# Fitting a minibinder to a bacterial VapC toxin

How can one small protein complement a surface that is greasy in some places, acidic in others and basic elsewhere? This mostly helical site on a VapC family toxin, from a bacterial type II toxin-antitoxin system, poses that problem. Covering its nonpolar groups can pay, but burying a charge without a partner is costly.

Target sequence: MRFLLDTHTLLWYDTAKALLSARVLALVRNRSHEVYVSSITAWELAIKWKLGRLPSARNLLEEYHSSLQVYGFLELPFSSVHALQASRYDQEHKDPFDRALAAQAQVEQLTLLSKDEVFDRFGVSRLW

Starting binder, 89 residues: MTVAEILEEVKEEAFELYKKYEDEELEIATEDALEQAAYLIKRMKKEGYSLEEIREYAMDFVKRKFEAYKLIKKYEEEDEDEDEEEENQ

Folding the sequences together gives this model.
């Protein structure tokens, strides 16, 4: 199966795996699955950490690529196709990172691993 | 100093940091710390770092990861209590 992590799922997997549902933890640990992390997630973590809004992200940012390699996660570049799809979502949801992730999940036909039910509004598959 | 000594120190540090939490959390955190330390040792040796430099970095990394863990647990407890409105005001 092919999954995309949202930013909190990656952060929790890196730092606090017990906060993942047992289902999500098992899916991510199964090396027969392809687990993607968006390049937008790196940007979100970096911005929020710099602004003091996500101090827990420091370790992950410092060892970002090493951590993805340890976990067996694949990087998913953010493209103009993804950006244009993200622009088509209702502007009521103002988080551009959520819109970007939803667009990538939709375009690339990935199942999003996220606790956040807001993603159900975007017409993407979500598991938790 | 040896690789095994570094890994044992990391294991002991993870145990001391997480011992007041549930047994499952302690077990997961200990396994994670060892996995990360093994990776750091392998990578940093290829980059030319000494084992002492690697030990110092790995021990600091485990401690900082615990601080991040505490922050995440604090915010999750606040979200579960639905005190987001209290926190904003």
């Amino acid at each position: 199966m092919r999954f995309l992590l949202d930013t909190h799922t990656l952060l929790w997997y890196d730092t606090a795996k017990a906060l993942l549902s047992a289902r999500v933890l098992a899916l991510v640990r199964n090396r027969s699955h392809e687990v993607y992390v968006s390049s937008i997630t790196a940007w979100e973590l970096a911005i929020k950490w710099k602004l003091g809004r996500l101090p827990s992200a420091r370790n992950l940012l410092e060892e970002y690529h090493s951590s993805l390699q340890v976990y067996g996660f694949l990087e998913l570049p953010f493209s103009s196709v993804h950006a244009l799809q993200a622009s088509r979502y209702d502007q009521e949801h103002k988080d551009p990172f959520d819109r970007a992730l939803a667009a990538q999940a939709q375009v690339e036909q990935l199942t999003l691993l996220s606790k956040d039910e807001v993603f159900d509004r975007f017409g993407v598959s979500r598991l938790w | 100093m040896t690789v095994a000594e570094i890994l044992e120190e990391v294991k002991e540090e993870a145990f001391e940091l997480y011992k007041k939490y549930e047994d499952e959390e302690l077990e997961i955190a200990t396994e994670d710390a060892l996995e990360q330390a093994a990776y750091l040792i392998k990578r940093m040796k290829k980059e030319g770092y000494s084992l002492e430099e690697i030990r110092e970095y790995a021990m600091d990394f485990v401690k900082r990861k615990f601080e991040a863990y505490k922050l995440i647990k604090k915010y999750e407890e606040e979200d579960e209590d639905e005190d987001e409105e209290e926190e904003n005001q």

All structures and binding outcomes here are computed, not measured. The binder faces the target with helices 2 and 3, followed by an acidic tail. Every mutation is in the binder, and each mutant is built on and compared with the reference, the best design so far.

## 1. K73M

What happens when a lysine on helix 3 becomes methionine?

Result: The mutation is predicted to boost binding, and this mutant becomes the reference. Lys73 only grazes target Leu19, whereas Met73 packs against it. A flexible, uncharged side chain probably suits the leucine better. Binder Asp32 stops packing on target Lys17.

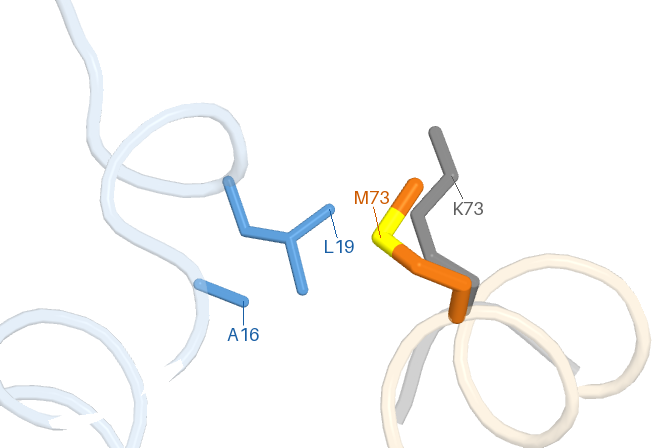
K73M near target Ala16 and Leu19, with the old side chain gray, the new one orange and target residues blue. Dashes in these pictures mark polar contacts in a single prediction; a bond that most other predictions lack is treated as absent in the text.

## 2. E86D

Does shortening an acidic side chain in the tail matter?

Result: The change is predicted to be neutral and is not kept. Both residues carry the same charge, and neither makes a lasting target contact.

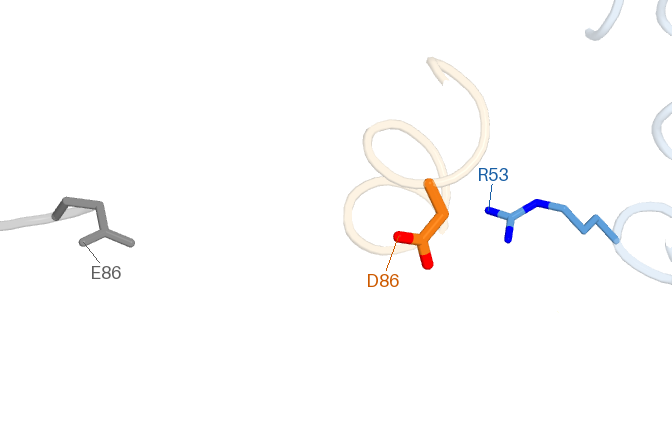
E86D with target Arg53, the old binder overlaid on the new pose.

## 3. I28D + A29V + E85P

What follows from two helix 2 mutations and a tail proline?

Result: Together they are predicted to boost binding greatly, giving a new reference. Asp28 packs on target Lys17, as isoleucine did, and adds a salt bridge to target Arg29. Val29 brushes target Thr15, position 85 stays free, and binder Gln36 gains a hydrogen bond to target Ser67. An acid beside two basic residues is a plausible explanation, though no mutation is tested alone.

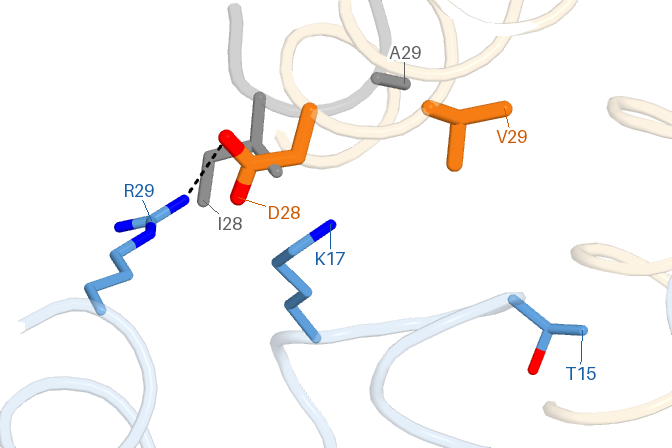
I28D + A29V near target Thr15, Lys17 and Arg29.

## 4. E5S + Y75K + E76K + D79G

How do two lysines at the end of helix 3 fare, with mutations in helix 1 and the tail?

Result: This set is predicted to be strongly deleterious and is dropped. In the reference, Tyr75 packs on target Arg53, Leu54 and Pro55, and Glu76 on target Trp12. Added positive charge near Arg53 may be unfavorable, but the mutant cannot be placed reliably enough to tell.

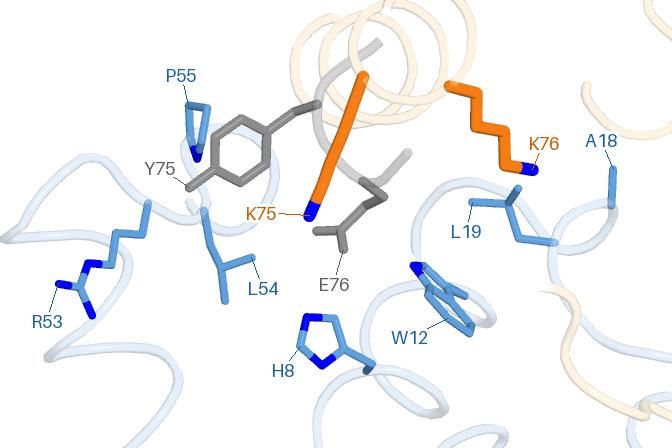
Y75K + E76K overlaid on the reference pose, near target Trp12, Arg53, Leu54 and Pro55.

## 5. D32E + Y39F + E76Y + E82F

What if two tail acids turn aromatic while helix 2 takes two conservative mutations?

Result: The mutant is predicted to destabilize the complex severely and is set aside. Glu32 keeps the salt bridge to target Lys17, and Phe39 preserves the tyrosine's packing. Tyr76 trades target Trp12 for Leu19 and Lys115. Phe82 gives up a salt bridge to target Arg53 to pack on His8, Leu11 and Leu54, while binder Ile72 loses target Trp12 and Leu19. The new aromatic contacts do not ensure a better prediction.

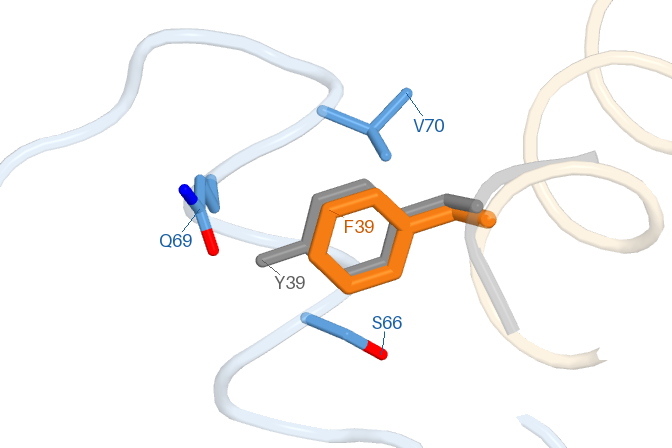
Y39F beside target Ser66, Gln69 and Val70.

## 6. M73W + E76M + D79T

How does a more hydrophobic junction between helix 3 and the tail perform?

Result: These mutations are predicted to diminish binding, so the reference stands. Trp73 packs on target Leu19 just as methionine does. Met76 only skims target Trp12, where glutamate packed, and Thr79 loses the aspartate's faint contacts. Poorer packing or the removal of two negative charges could be responsible.

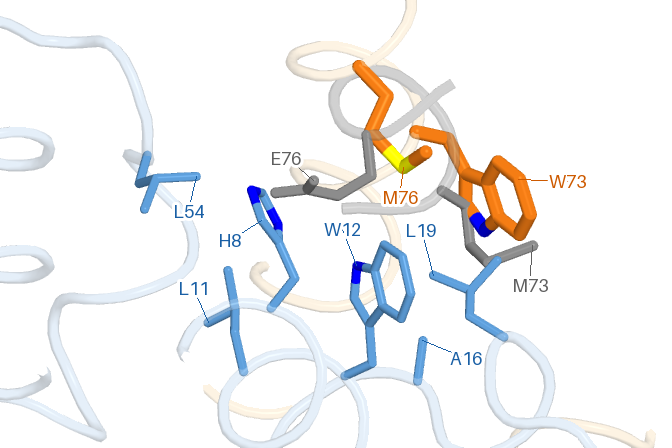
E76M + M73W near target Trp12, Ala16 and Leu19.

## 7. E82P

Can the tail accommodate proline at position 82?

Result: Proline is predicted to be neutral and is not adopted. The salt bridge from Glu82 to target Arg53 disappears, as do binder Tyr75's contacts with target Arg53 and Leu54. These interactions therefore appear dispensable.

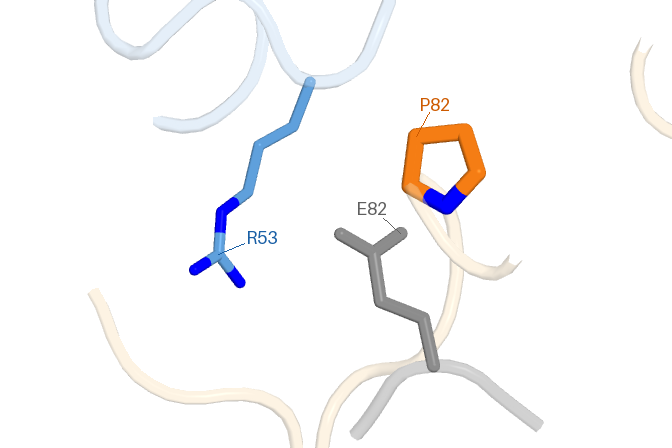
E82P with target Arg53, the old binder overlaid on the new pose.

## 8. Y69F

What does removing a hydroxyl from helix 3 do?

Result: Predicted binding is essentially unchanged, and the reference keeps tyrosine. Either ring packs on target Ala16, suggesting that the hydroxyl contributes little.

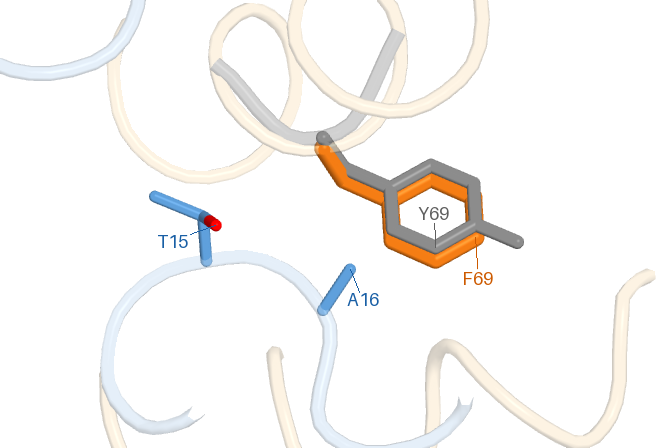
Y69F beside target Thr15 and Ala16.

## 9. E25G + L40I + I72V + E86D

What comes of three mutations across helices 2 and 3, plus one in the tail?

Result: The combination is predicted to stabilize the complex and becomes the reference. Gly25 gives up packing on target Ala18, while Ile40 packs on target Glu63, which leucine hardly reached. Ile72 touched target Leu11, Trp12, Thr15, Leu19 and Ser56; the smaller Val72 settles on Thr15 and Ala16. Binder Ala68 also gains target Thr15, and binder Tyr75 loses target Arg53 and Leu54. The helices may sit more snugly, but credit cannot be assigned, and E86D alone was neutral.

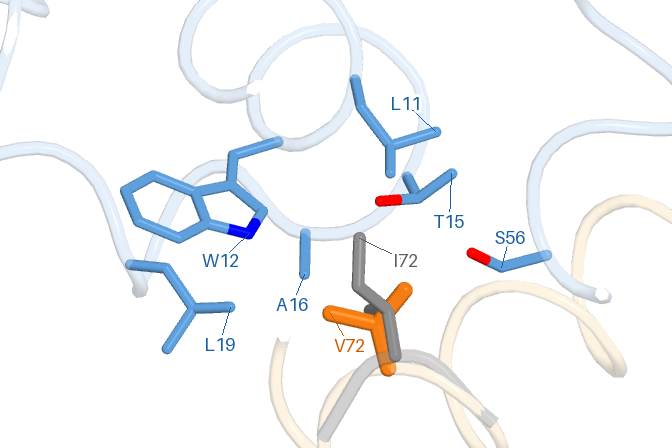
I72V among target Leu11, Trp12, Thr15, Ala16, Leu19 and Ser56.

## 10. Y57D + V72A + E78R

What happens when two helix 3 side chains shrink and a tail charge reverses?

Result: The mutant is predicted to be deleterious and is not kept. Tyr57 hydrogen-bonds to and packs on target Glu63; Asp57 does neither and may be repelled by it. Ala72 makes only glancing contacts, and position 78 stays unengaged. Binder Phe61 also loses its backbone hydrogen bond to target Asn59.

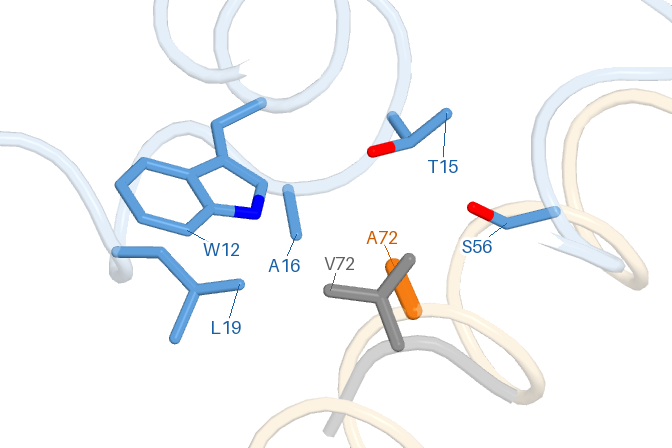
V72A near target Thr15, Ala16, Leu19 and Ser56.

## 11. R43L + E77A + E78V

How do nonpolar replacements for a helix 2 arginine and two tail acids fare?

Result: They are predicted to diminish binding sharply and are discarded. Leu43 cannot reproduce the arginine's salt bridge to target Glu63. Ala77 reaches target Leu19, but the pose shifts, and binder Phe61 and Ala68 lose contacts. Arg43 may help hold the binder in register, although the tail mutations could also contribute.

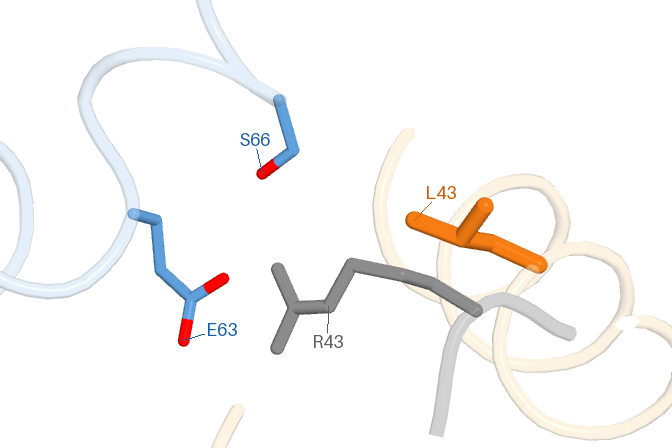
R43L near target Glu63 and Ser66.

## 12. E82P

Does proline at position 82 behave differently in the current reference?

Result: It is again predicted to be neutral and is left out. Here Glu82 has no persistent target contact to lose, and proline adds none.

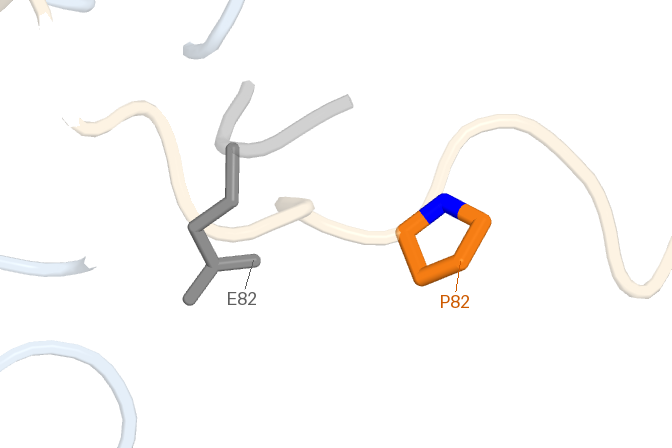
E82P, with the old binder overlaid on the new pose and no target residue close enough to draw.

## 13. K19E + Y57K + V72I + D79G

What do lysine and isoleucine on helix 3 bring, alongside helix 1 and tail mutations?

Result: The net effect is predicted to be neutral, so the reference stays. Lys57 forms salt bridges with target Glu62 and Glu63, apparently a workable substitute for tyrosine. Ile72 packs on target Leu19 instead of Thr15 and Ala16, and binder Glu82 picks up target Leu54 and Pro55. Positions 19 and 79 remain out of contact. Gains and losses may cancel.

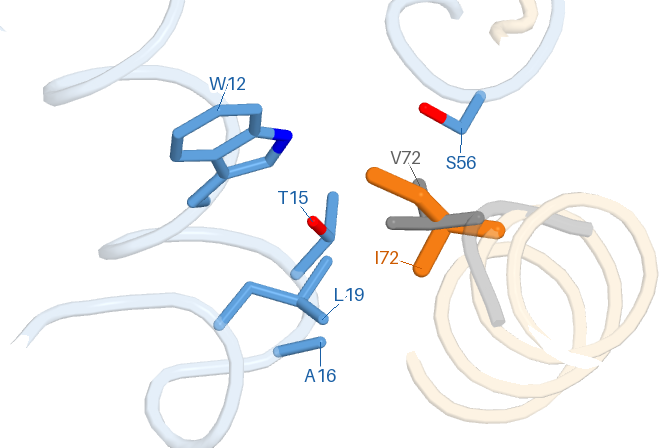
V72I near target Thr15, Ala16 and Leu19.

## 14. R43Y + R64N + Y69S + M73I

What if both helices lose an arginine and helix 3 changes at two more positions?

Result: The mutant is predicted to destabilize the complex greatly and is dropped. No dependable pose emerges. In the reference, Arg43 pairs with target Glu63, and Arg64 pairs with target Glu62 and hydrogen-bonds to Asn59. Removing both cations probably hurts, and serine lacks the ring that covers target Ala16.

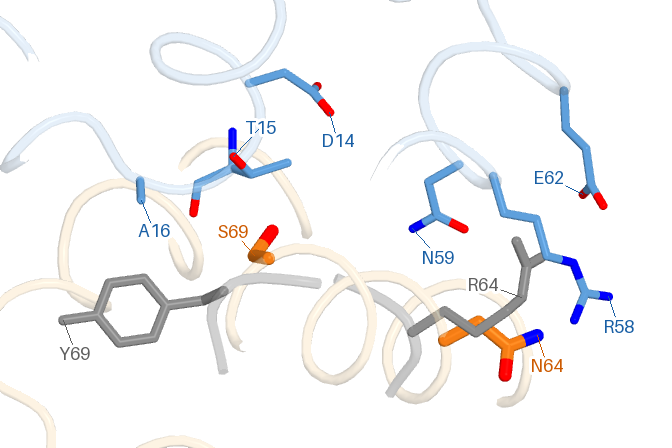
R64N + Y69S overlaid on the reference pose, near target Ala16, Arg58, Asn59 and Glu62.

## 15. Y39W + Y57P + E78R + E84N

How does replacing a tyrosine on each interface helix, plus two tail acids, turn out?

Result: These mutations are predicted to be deleterious and are not carried forward. Trp39 keeps target Gln69 and Val70 but loses Ser66. Pro57 abandons target Glu63 and may strain helix 3, while Asn84 forfeits a salt bridge to target Arg53. As in mutant 10, the decline accompanies both lost contact at position 57 and E78R, so the two cannot be separated.

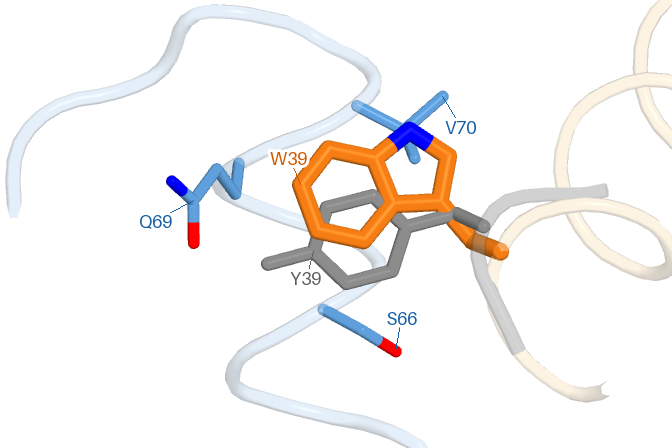
Y39W beside target Ser66, Gln69 and Val70.

## 16. I40L + F61S + A68K + L71F

What follows from reshaping three helix 3 side chains and restoring Leu40?

Result: A large drop in binding is predicted, and the reference is retained. The mutant's placement is uncertain, so explanations rest on the old contacts. Serine removes the Phe61 ring that packs on target Asn59 and Glu63. Lysine may crowd the space where Ala68 meets target Thr15 and Ser56, and phenylalanine may fit target Pro55 and Ser56 less well than Leu71.

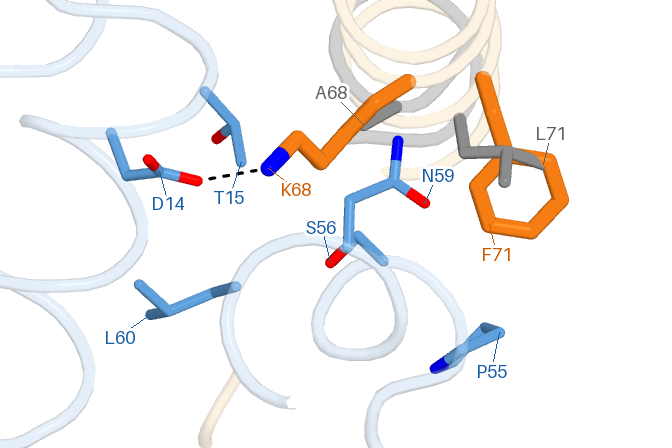
A68K + L71F near target Thr15, Pro55 and Ser56.

## 17. E35D + Q36E + Y69V

What do two subtle helix 2 mutations and a valine on helix 3 do?

Result: They are predicted to be highly deleterious and are rejected. The model finds no convincing pose. In the reference, Glu35 packs on target Val70, and Gln36 hydrogen-bonds to target Ser67 and Tyr71. Aspartate may fall short, while Glu36 cannot donate hydrogen bonds and could bury a charge. Position 69 also loses its ring.

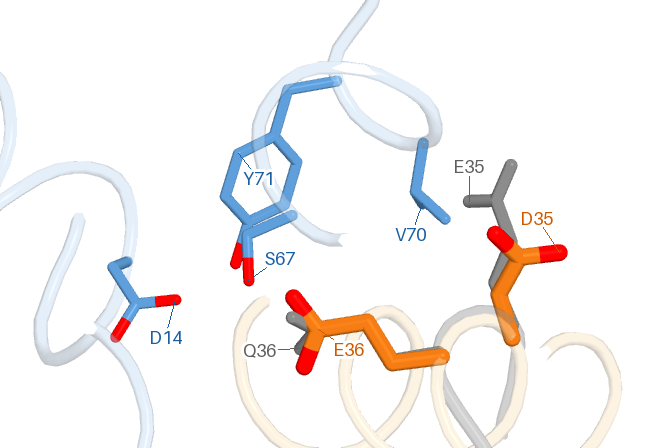
Q36E + E35D overlaid on the reference pose, near target Ser67, Val70 and Tyr71.

## 18. E84S

What is the effect of serine at tail position 84?

Result: The mutation is predicted to be neutral and is not kept. It removes the salt bridge to target Arg53 at no evident cost, suggesting that losing this bridge does not explain mutant 15.

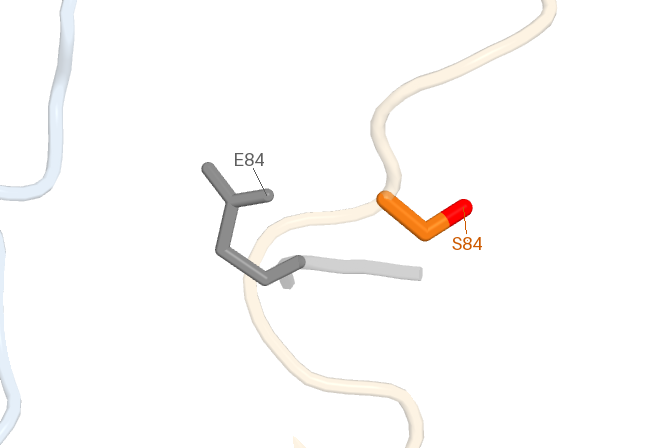
E84S, with the old binder overlaid on the new pose and no target residue close enough to draw.

## 19. Y39E + E82D + E84Y

What if helix 2 exchanges a ring for an acid while the tail changes twice?

Result: Predicted binding stays about level, leaving the reference in place. Glu39 keeps only target Val70, Asp82 takes over the salt bridge to target Arg53, and Tyr84 packs on target Pro96. A ring at position 39 seems optional, unless the tail compensates.

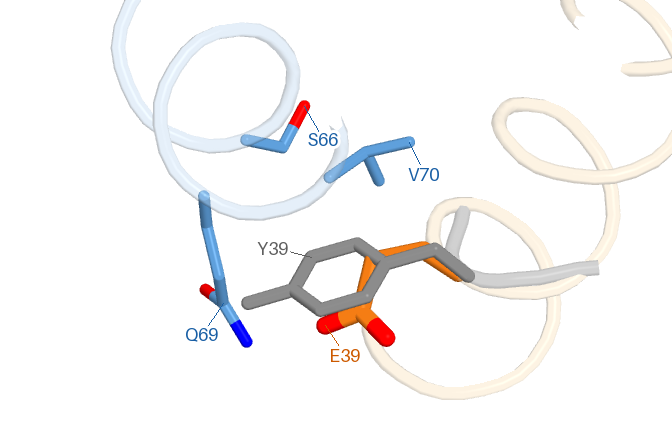
Y39E beside target Ser66, Gln69 and Val70.

## What this target wants

The best design is mutant 9, carrying E25G + I28D + A29V + L40I + I72V + K73M + E85P + E86D. It has a confidently modelled interface and is predicted to bind far better than the starting binder.

Final sequence: MTVAEILEEVKEEAFELYKKYEDEGLEDVTEDALEQAAYIIKRMKKEGYSLEEIREYAMDFVKRKFEAYKLVMKYEEEDEDEDEPDENQ

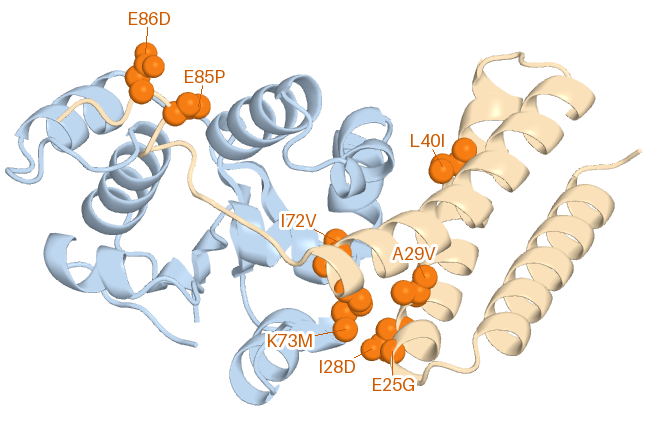
The final complex, with the target pale blue, the binder pale orange and side chains that differ from the start as orange spheres.

On helix 2, the predictions favor acids at positions 28 and 32 facing target Arg29 and Lys17, Glu35 against target Val70, and a neutral hydrogen bonder, Gln36, for target Ser67 and Tyr71. Target Glu62 and Glu63 are best met by binder Arg43 and Arg64, tyrosine or lysine at 57, and packing from Ile40 and Phe61.

Further along helix 3, they favor fitted nonpolar side chains: small Ala68 against target Thr15 and Ser56, a ring at 69 over target Ala16, Leu71 on target Pro55, valine or isoleucine at 72, and Met73 on target Leu19. Only Met73's benefit is isolated; most other preferences are inferred from combined mutations.

The predictions argue against removing the interface arginines, placing an acid at 36 or 57, crowding position 68, or replacing Glu76, which changes only in poorer mutants. Salt bridges from the distal tail to target Arg53 appear optional.